# Fitting a minibinder to a Legionella ankyrin repeat protein

A tyrosine sits amid the target site, surrounded by hydrophobic side chains and a rim of charged ones. It belongs to an ankyrin repeat protein from Legionella, and the sequence here may cover just one domain.

Target: MYTRARFGKELKERVSFQEDIRKIAAWAHEVYIEGSPDQDVEFLRILLILNKMEDGPEFSICFKRLNEIADDLIAGKRNINMDY

Starting minibinder, 76 residues: SVSIRRILRRKLKRFKGRDPEIAKPNILDMILLFGIVNGIELTPEEAVEILEELKDDDDDEDFKEVLEEVIERLRA

Co-folded model of the target and the binder:
């Protein structure tokens, strides 16, 4: 089961590898399915926005922004900006 | 639109084979959040229709039971 901080650390690692965006998106969906325990609605929303990257190139988020999102998740920041 | 509903059905199918007690609330949350994330209004009736189609298509009794319980929550 995934916390924000754990997800953020793994996202940052995948970003550091420049992992394929579609693989990152699929992973976010698997995290949603398996590890969304808490009624942390913002986190669930973030996971679905990241998964949306597999649905078309217009939904892709660049690695710079993904790294910033990862840092915000690790820090436990509220109201993380998902708009680009 | 039809493509958005097909995308949602595909994402919901990935709950098949998961722990039912984890899957039920997460499916309900996904239906609600999917509309918000995609900027569409998905009524409870439309959600039920999608879930009924998944249920009718599937031969996995555990998944069908999960879908039935989510449908019941949407109709309450």
């Amino acid at each position: 089961m995934y916390t924000r901080a754990r997800f953020g650390k793994e996202l940052k690692e995948r970003v550091s590898f420049q992992e394929d965006i579609r693989k990152i998106a699929a992973w976010a969906h698997e995290v949603y399915i398996e590890g969304s325990p808490d009624q942390d609605v913002e986190f669930l929303r973030i996971l679905l926005i990241l998964n949306k990257m597999e649905d078309g190139p217009e939904f892709s988020i660049c690695f710079k922004r993904l790294n910033e999102i990862a840092d915000d998740l690790i820090a436990g920041k509220r109201n993380i900006n998902m708009d680009y | 639109s039809v493509s958005i509903r097909r995308i949602l059905r595909r994402k919901l199918k990935r709950f098949k084979g998961r722990d039912p007690e984890i899957a039920k609330p997460n499916i309900l949350d996904m239906i609600l959040l999917f509309g918000i994330v995609n900027g569409i209004e998905l009524t409870p009736e439309e959600a039920v229709e999608i879930l009924e189609e998944l249920k009718d298509d599937d031969d996995d009794e555990d998944f069908k039971e999960v879908l039935e319980e989510v449908i019941e929550r949407l109709r309450a």

Every structure and binding verdict here comes from computation, not experiment.

The binder meets the target with two helices and the loop between them. Each design alters the working design, meaning the best so far. Swapped residues always belong to the binder, and the partners they touch belong to the target.

## Phe15Trp + Met30Leu

Problem: Phe15 in helix 1 rests on target Tyr32 and Ile33, and Met30 in helix 2 on His29 and Tyr32. How do tryptophan and leucine fare?

Solution: The design greatly underperforms in silico, with no reliable binding pose. Either new shape may fit poorly around Tyr32.

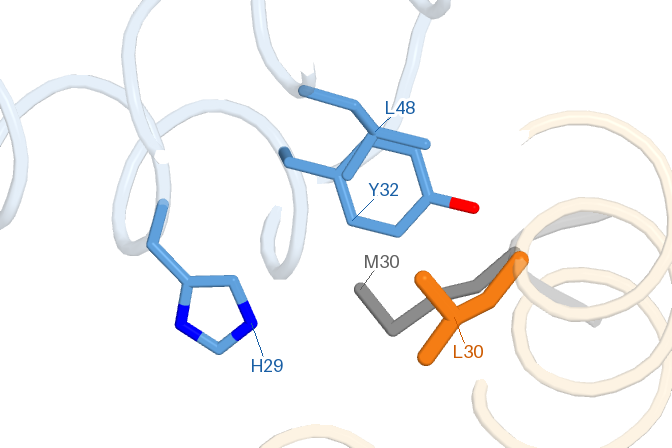
Met30Leu (old side chain gray, new orange) beside target His29, Tyr32 and Leu48 (blue). Each close-up shows one of several predicted models, with close polar atoms joined by dashes; the text follows the consensus of the predictions, so the two can differ.

## Arg18Tyr + Met30Leu

Problem: Loop residue Arg18 forms a salt bridge with target Glu30 and touches Ile33. What if it becomes tyrosine, alongside Met30Leu?

Solution: The pair is predicted to diminish binding sharply, leaving no convincing complex. Lost charge may matter, as may the recurring leucine.

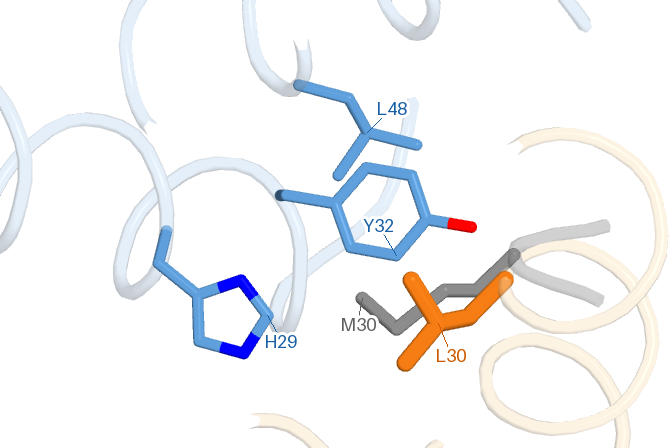
Met30Leu near target His29, Tyr32 and Leu48.

## Asn38Thr

Problem: Asn38 in helix 2 only grazes target Lys52. What does threonine do?

Solution: It underperforms badly in silico, and the binder's placement becomes uncertain. So faint a contact does not explain this.

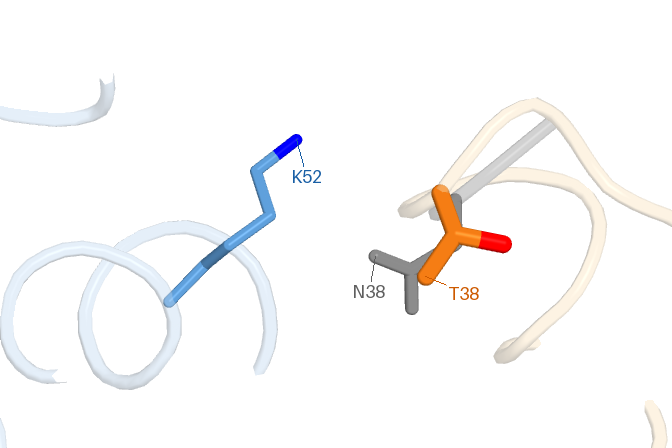
Asn38Thr beside target Lys52.

## Ile7Tyr + Val37Trp

Problem: Ile7 in helix 1 brushes target Asp55. Val37 in helix 2 touches Ile49, and its backbone hydrogen-bonds to Lys52. Do aromatics suit these positions?

Solution: Predicted binding diminishes steeply, and no dependable pose emerges. Either ring may crowd the interface.

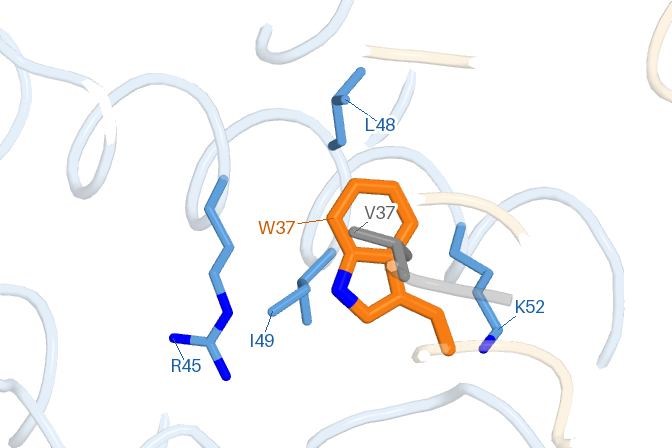
Val37Trp among target Arg45, Leu48, Ile49 and Lys52.

## Ile7Met + Lys11Asp

Problem: Ile7 skims target Asp55. Lys11, also in helix 1, hydrogen-bonds to His29 and Asn51 and forms salt bridges with Glu54 and Asp55. What follows from methionine and aspartate?

Solution: The design severely underperforms in silico and lacks a credible pose. Aspartate probably repels the acidic pair, though its effect is not isolated.

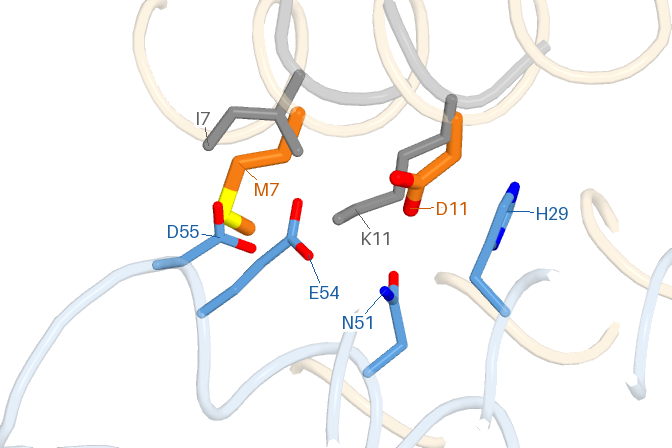
Ile7Met + Lys11Asp near target His29, Asn51, Glu54 and Asp55.

## Leu33Tyr

Problem: Leu33 in helix 2 nestles against target Leu44 and Leu48. How does tyrosine compare?

Solution: It is predicted to diminish binding. The ring keeps Leu44 and trades Leu48 for Val41, and its hydroxyl may suit this hydrophobic patch poorly.

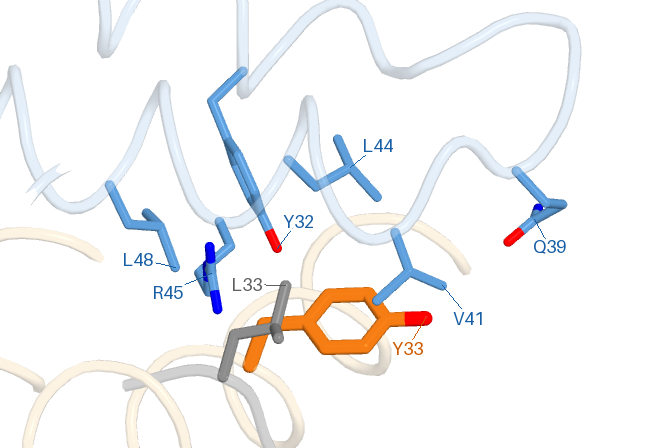
Leu33Tyr among target Val41, Leu44 and Leu48.

## Pro25Arg

Problem: Pro25 in helix 2 has no consistent target contact. Does arginine change anything?

Solution: It outperforms the start in silico, giving a new working design. Arg25 only brushes target Gln39, while binder Met30 gains Leu48. Removing proline may help the helix settle.

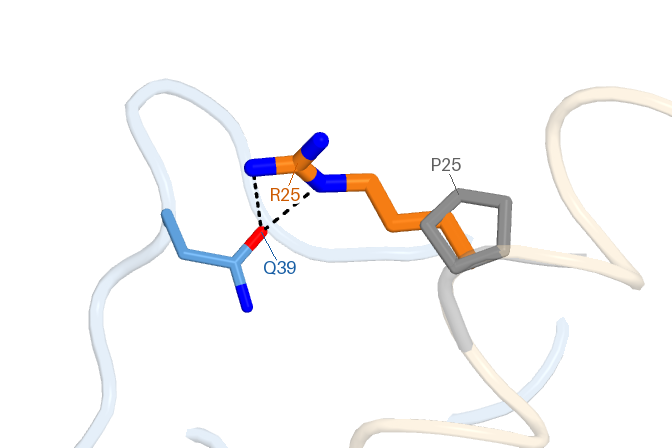
Pro25Arg beside target Gln39.

## Val37Ile

Problem: Val37 now lies against target Leu48, Ile49 and Lys52. What does isoleucine's extra carbon do?

Solution: Predicted binding is about level, so valine stays. Packing on Lys52 disappears, binder Asn38 gains a hydrogen bond to it, and binder Lys11 loses packing on Asn51. These shifts may cancel.

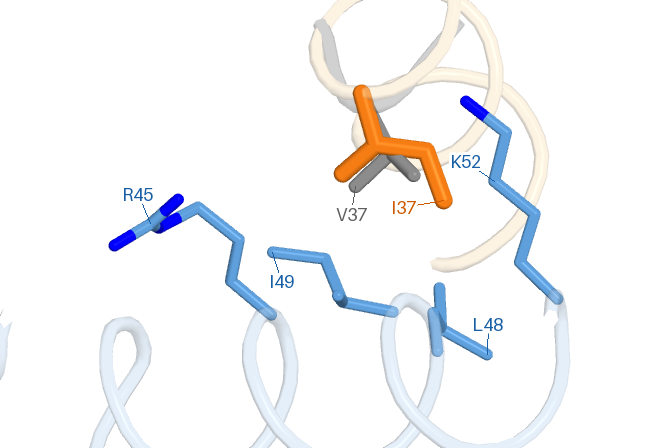
Val37Ile near target Leu48, Ile49 and Lys52.

## Arg14Lys + Ile36Glu

Problem: Arg14 in helix 1 touches target His29 and pairs with Glu54, while Ile36 in helix 2 grazes Arg45. How do lysine and glutamate fare?

Solution: Together they are predicted to boost binding, and both are kept. Lys14 trades Glu54 for Ile33, Glu36 forms a salt bridge with Arg45, and binder Asn26 gains a hydrogen bond to Tyr32's backbone. The new charge pair plausibly helps, but either swap could be responsible.

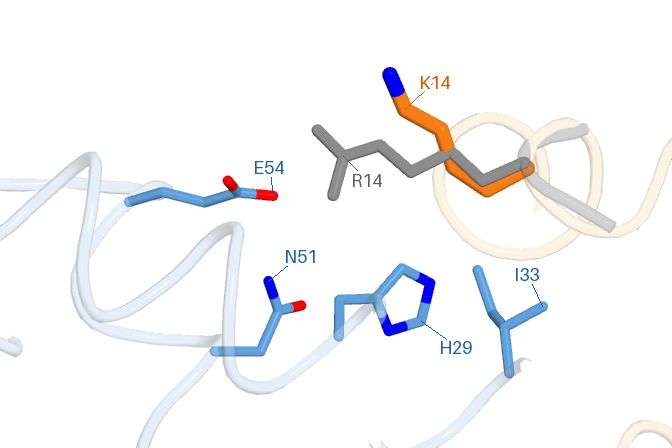
Arg14Lys near target His29, Ile33 and Glu54.

## Lys14Tyr

Problem: Lys14 leans on target His29 and Ile33. Does tyrosine suit that surface?

Solution: The design underperforms in silico. Its partners are unchanged, so the contacts offer no explanation, though losing positive charge near target acids might.

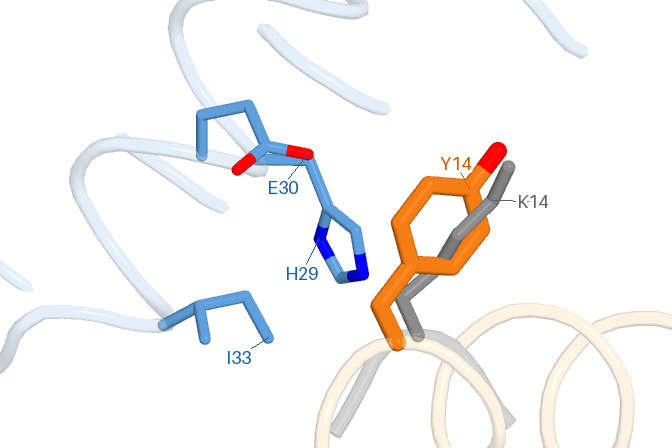
Lys14Tyr beside target His29, Glu30 and Ile33.

## Ile22Ala

Problem: Ile22 in helix 2 lightly touches target Ile33 and Glu34. What if it shrinks to alanine?

Solution: Predicted binding hardly moves, and the swap is dropped. Ala22 has no steady partner, binder Asp29 gains Leu44, and binder Asn26 loses its bond to Tyr32's backbone. The isoleucine apparently contributes little.

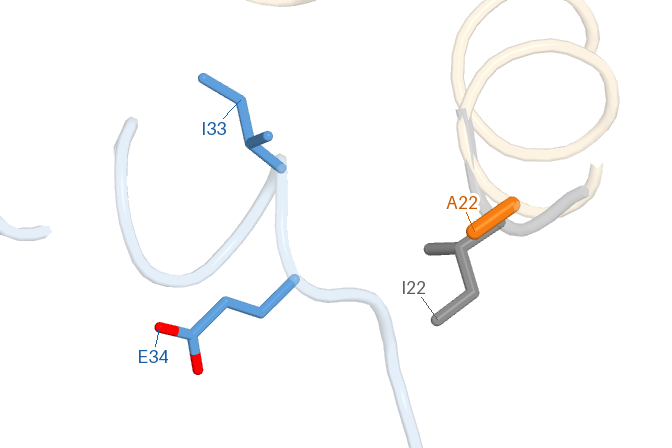
Ile22Ala near target Ile33 and Glu34.

## Arg18Lys + Val37Ser

Problem: Arg18 pairs with target Glu30, and Val37 covers Leu48, Ile49 and Lys52. What happens with lysine and serine?

Solution: The swaps are predicted to diminish binding greatly, with no trustworthy pose. Lysine's shorter reach or serine's polarity on a hydrophobic patch could be the cause.

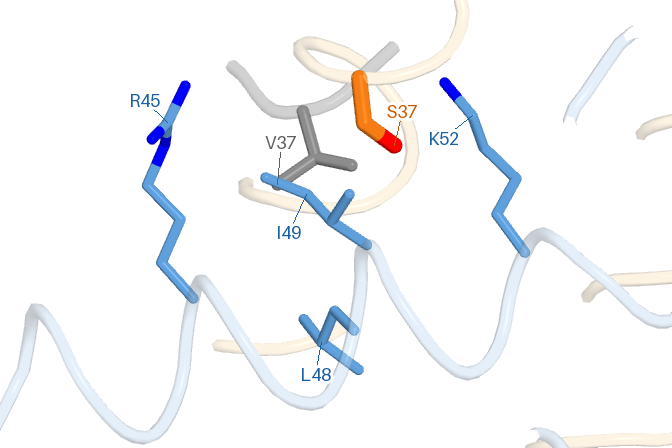
Val37Ser among target Leu48, Ile49 and Lys52.

## Lys11Tyr + Phe34Trp

Problem: Lys11 engages target His29, Asn51, Glu54 and Asp55, while Phe34 in helix 2 skims Leu48. How do tyrosine and tryptophan compare?

Solution: They underperform heavily in silico, and the binder cannot be placed reliably. Tyrosine cannot make lysine's salt bridges, and tryptophan's bulk may also interfere.

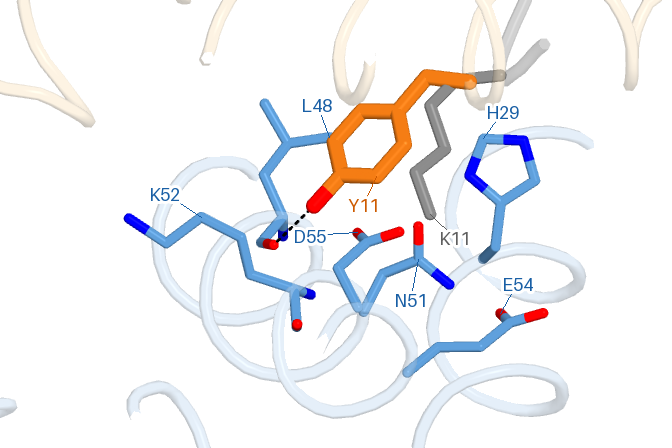
Lys11Tyr among target His29, Asn51, Glu54 and Asp55.

## Ile22Arg + Asn26Leu

Problem: Ile22 grazes target Ile33 and Glu34. One turn along, Asn26 hydrogen-bonds to the backbone of Tyr32 and Ile33. What do arginine and leucine do?

Solution: This design outperforms the working design in silico and replaces it. Arg22 makes only glancing contacts. Leu26 packs against Tyr32, Ile33 and Leu44, its own backbone still bonded to Tyr32. Binder Asp29 gains Leu44, and binder Leu33 gains Val41 and Arg45. Broader packing may explain the pair's advantage.

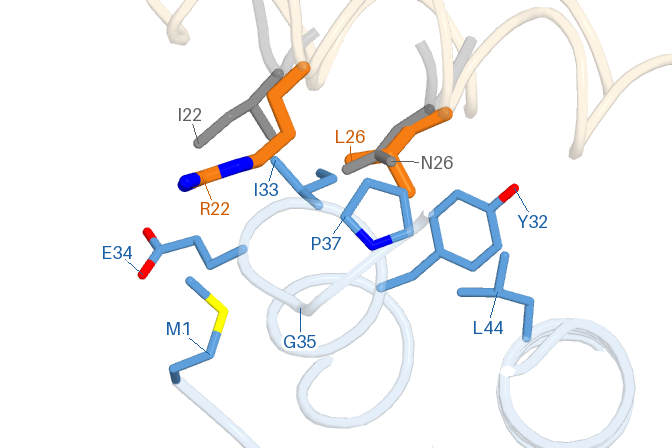
Ile22Arg + Asn26Leu near target Tyr32, Ile33, Glu34 and Leu44.

## Glu36Arg

Problem: Glu36 forms a salt bridge with target Arg45. What does reversing its charge do?

Solution: The reversal is predicted to diminish binding. Arg36 finds no lasting contact, probably because like charges repel.

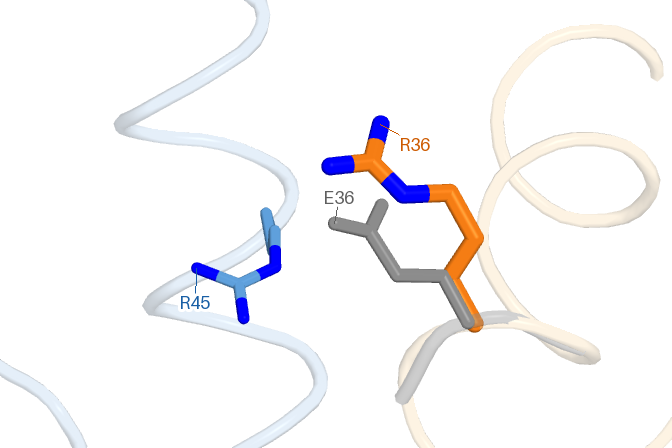
Glu36Arg beside target Arg45.

## Asp29Leu

Problem: Asp29 in helix 2 rests against target Leu44. How does leucine fare?

Solution: It is predicted to boost binding and joins the working design. Leu29 keeps Leu44, likely a better partner for a hydrocarbon than for an acid. Binder Arg22 gains a salt bridge with Glu34 and Arg25 reaches Pro37, although binder Leu26, Met30 and Leu33 shed some contacts.

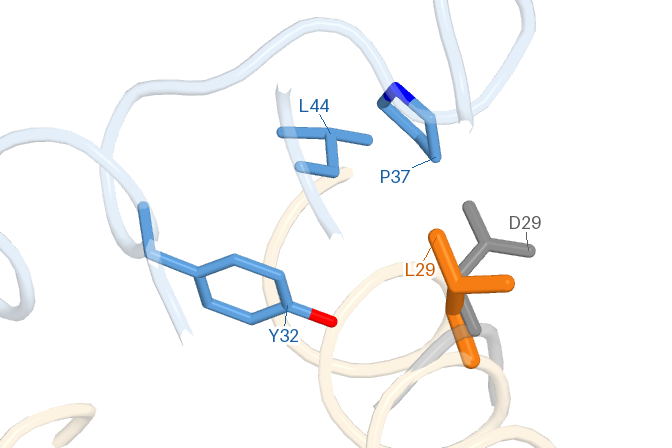
Asp29Leu near target Tyr32, Pro37 and Leu44.

## Leu26Thr

Problem: Leu26 now spans target Tyr32, Ile33, Gly35 and Pro37. What changes with threonine?

Solution: The design underperforms in silico. Thr26 retains only Tyr32, binder Arg18 and Arg22 lose salt bridges to Glu34, and binder Arg25 leaves Pro37. Threonine seems too small and polar to cover this surface.

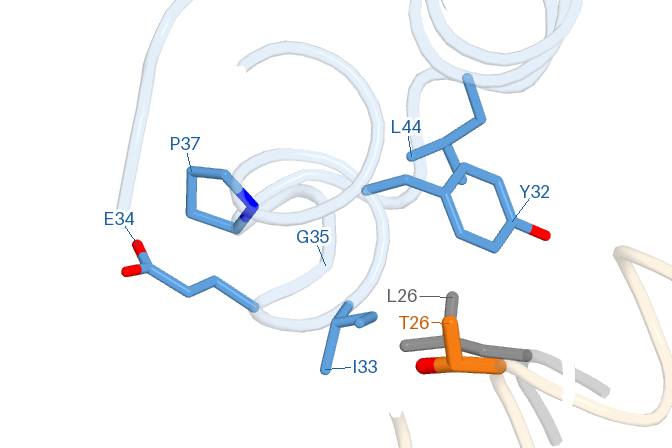
Leu26Thr among target Tyr32, Ile33, Gly35 and Pro37.

## Leu33Phe + Val37Ile

Problem: Leu33 contacts target Arg45 and Leu48, and Val37 contacts Leu48 and Ile49. Do larger hydrophobic side chains matter?

Solution: The design roughly ties in silico, so neither swap is kept. Phe33 adds Val41 while holding Leu48, and Ile37 preserves valine's partners. A ring without a hydroxyl appears tolerable here.

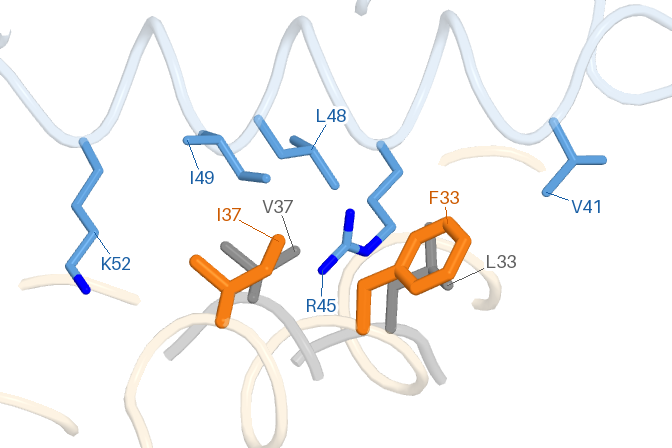
Leu33Phe + Val37Ile near target Val41, Arg45, Leu48 and Ile49.

## Met30Ala + Leu33Phe

Problem: Met30 lies against target Tyr32 and Leu48, and Leu33 against Arg45 and Leu48. How do alanine and phenylalanine fare together?

Solution: They are predicted to diminish binding sharply. Phe33 again adds Val41, but Ala30 misses Leu48, and binder Ile7, Lys11 and Arg22 lose interactions. Since Phe33 is tolerated alongside Ile37, losing methionine is the likelier cause.

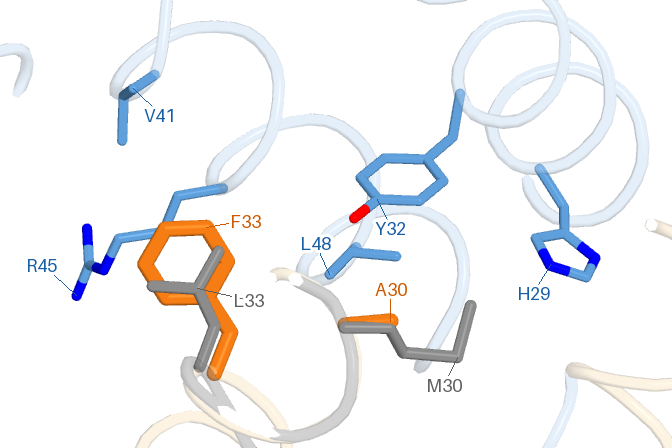
Met30Ala + Leu33Phe near target Tyr32, Val41, Arg45 and Leu48.

## Arg14Lys + Ile22Arg + Pro25Arg + Asn26Leu + Asp29Leu + Ile36Glu

The best design overall carries these swaps. It far outperforms the start in silico, with a confidently predicted interface.

Final sequence: SVSIRRILRRKLKKFKGRDPERAKRLILLMILLFGEVNGIELTPEEAVEILEELKDDDDDEDFKEVLEEVIERLRA

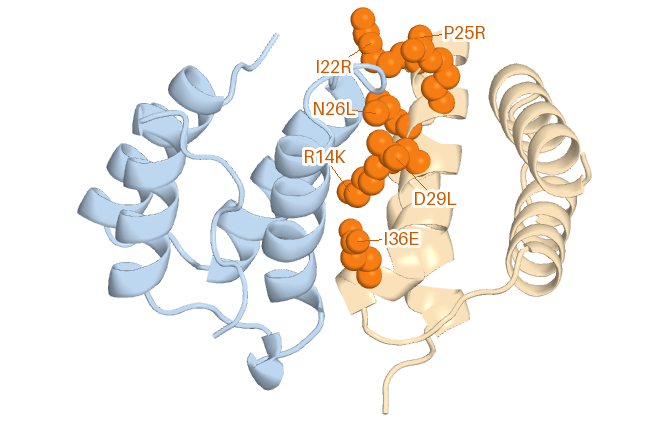
The final complex, with the target pale blue, the binder pale orange and the changed side chains as orange spheres.

## What this target wants

The predictions favor a hydrophobic center. Binder Phe15, Leu26 and Met30 surround target Tyr32, while binder Leu29, Leu33 and Val37 cover target Leu44, Leu48 and Ile49. Leucine is preferred to the polar alternatives tried at positions 26 and 29.

At the rim, they favor complementary charges: binder Lys11 facing Glu54 and Asp55, binder arginines at 18, 22 and 25 facing Glu30, Glu34 and Asp38, and binder Glu36 facing Arg45.

In the binder, the predictions argue against tyrosine at 14 or 33, proline at 25, threonine at 26 or 38, and arginine at 36. They also favor keeping Lys11, Phe15, Arg18, Met30 and a modest hydrophobic side chain at 37, although the evidence against replacing these comes from paired swaps.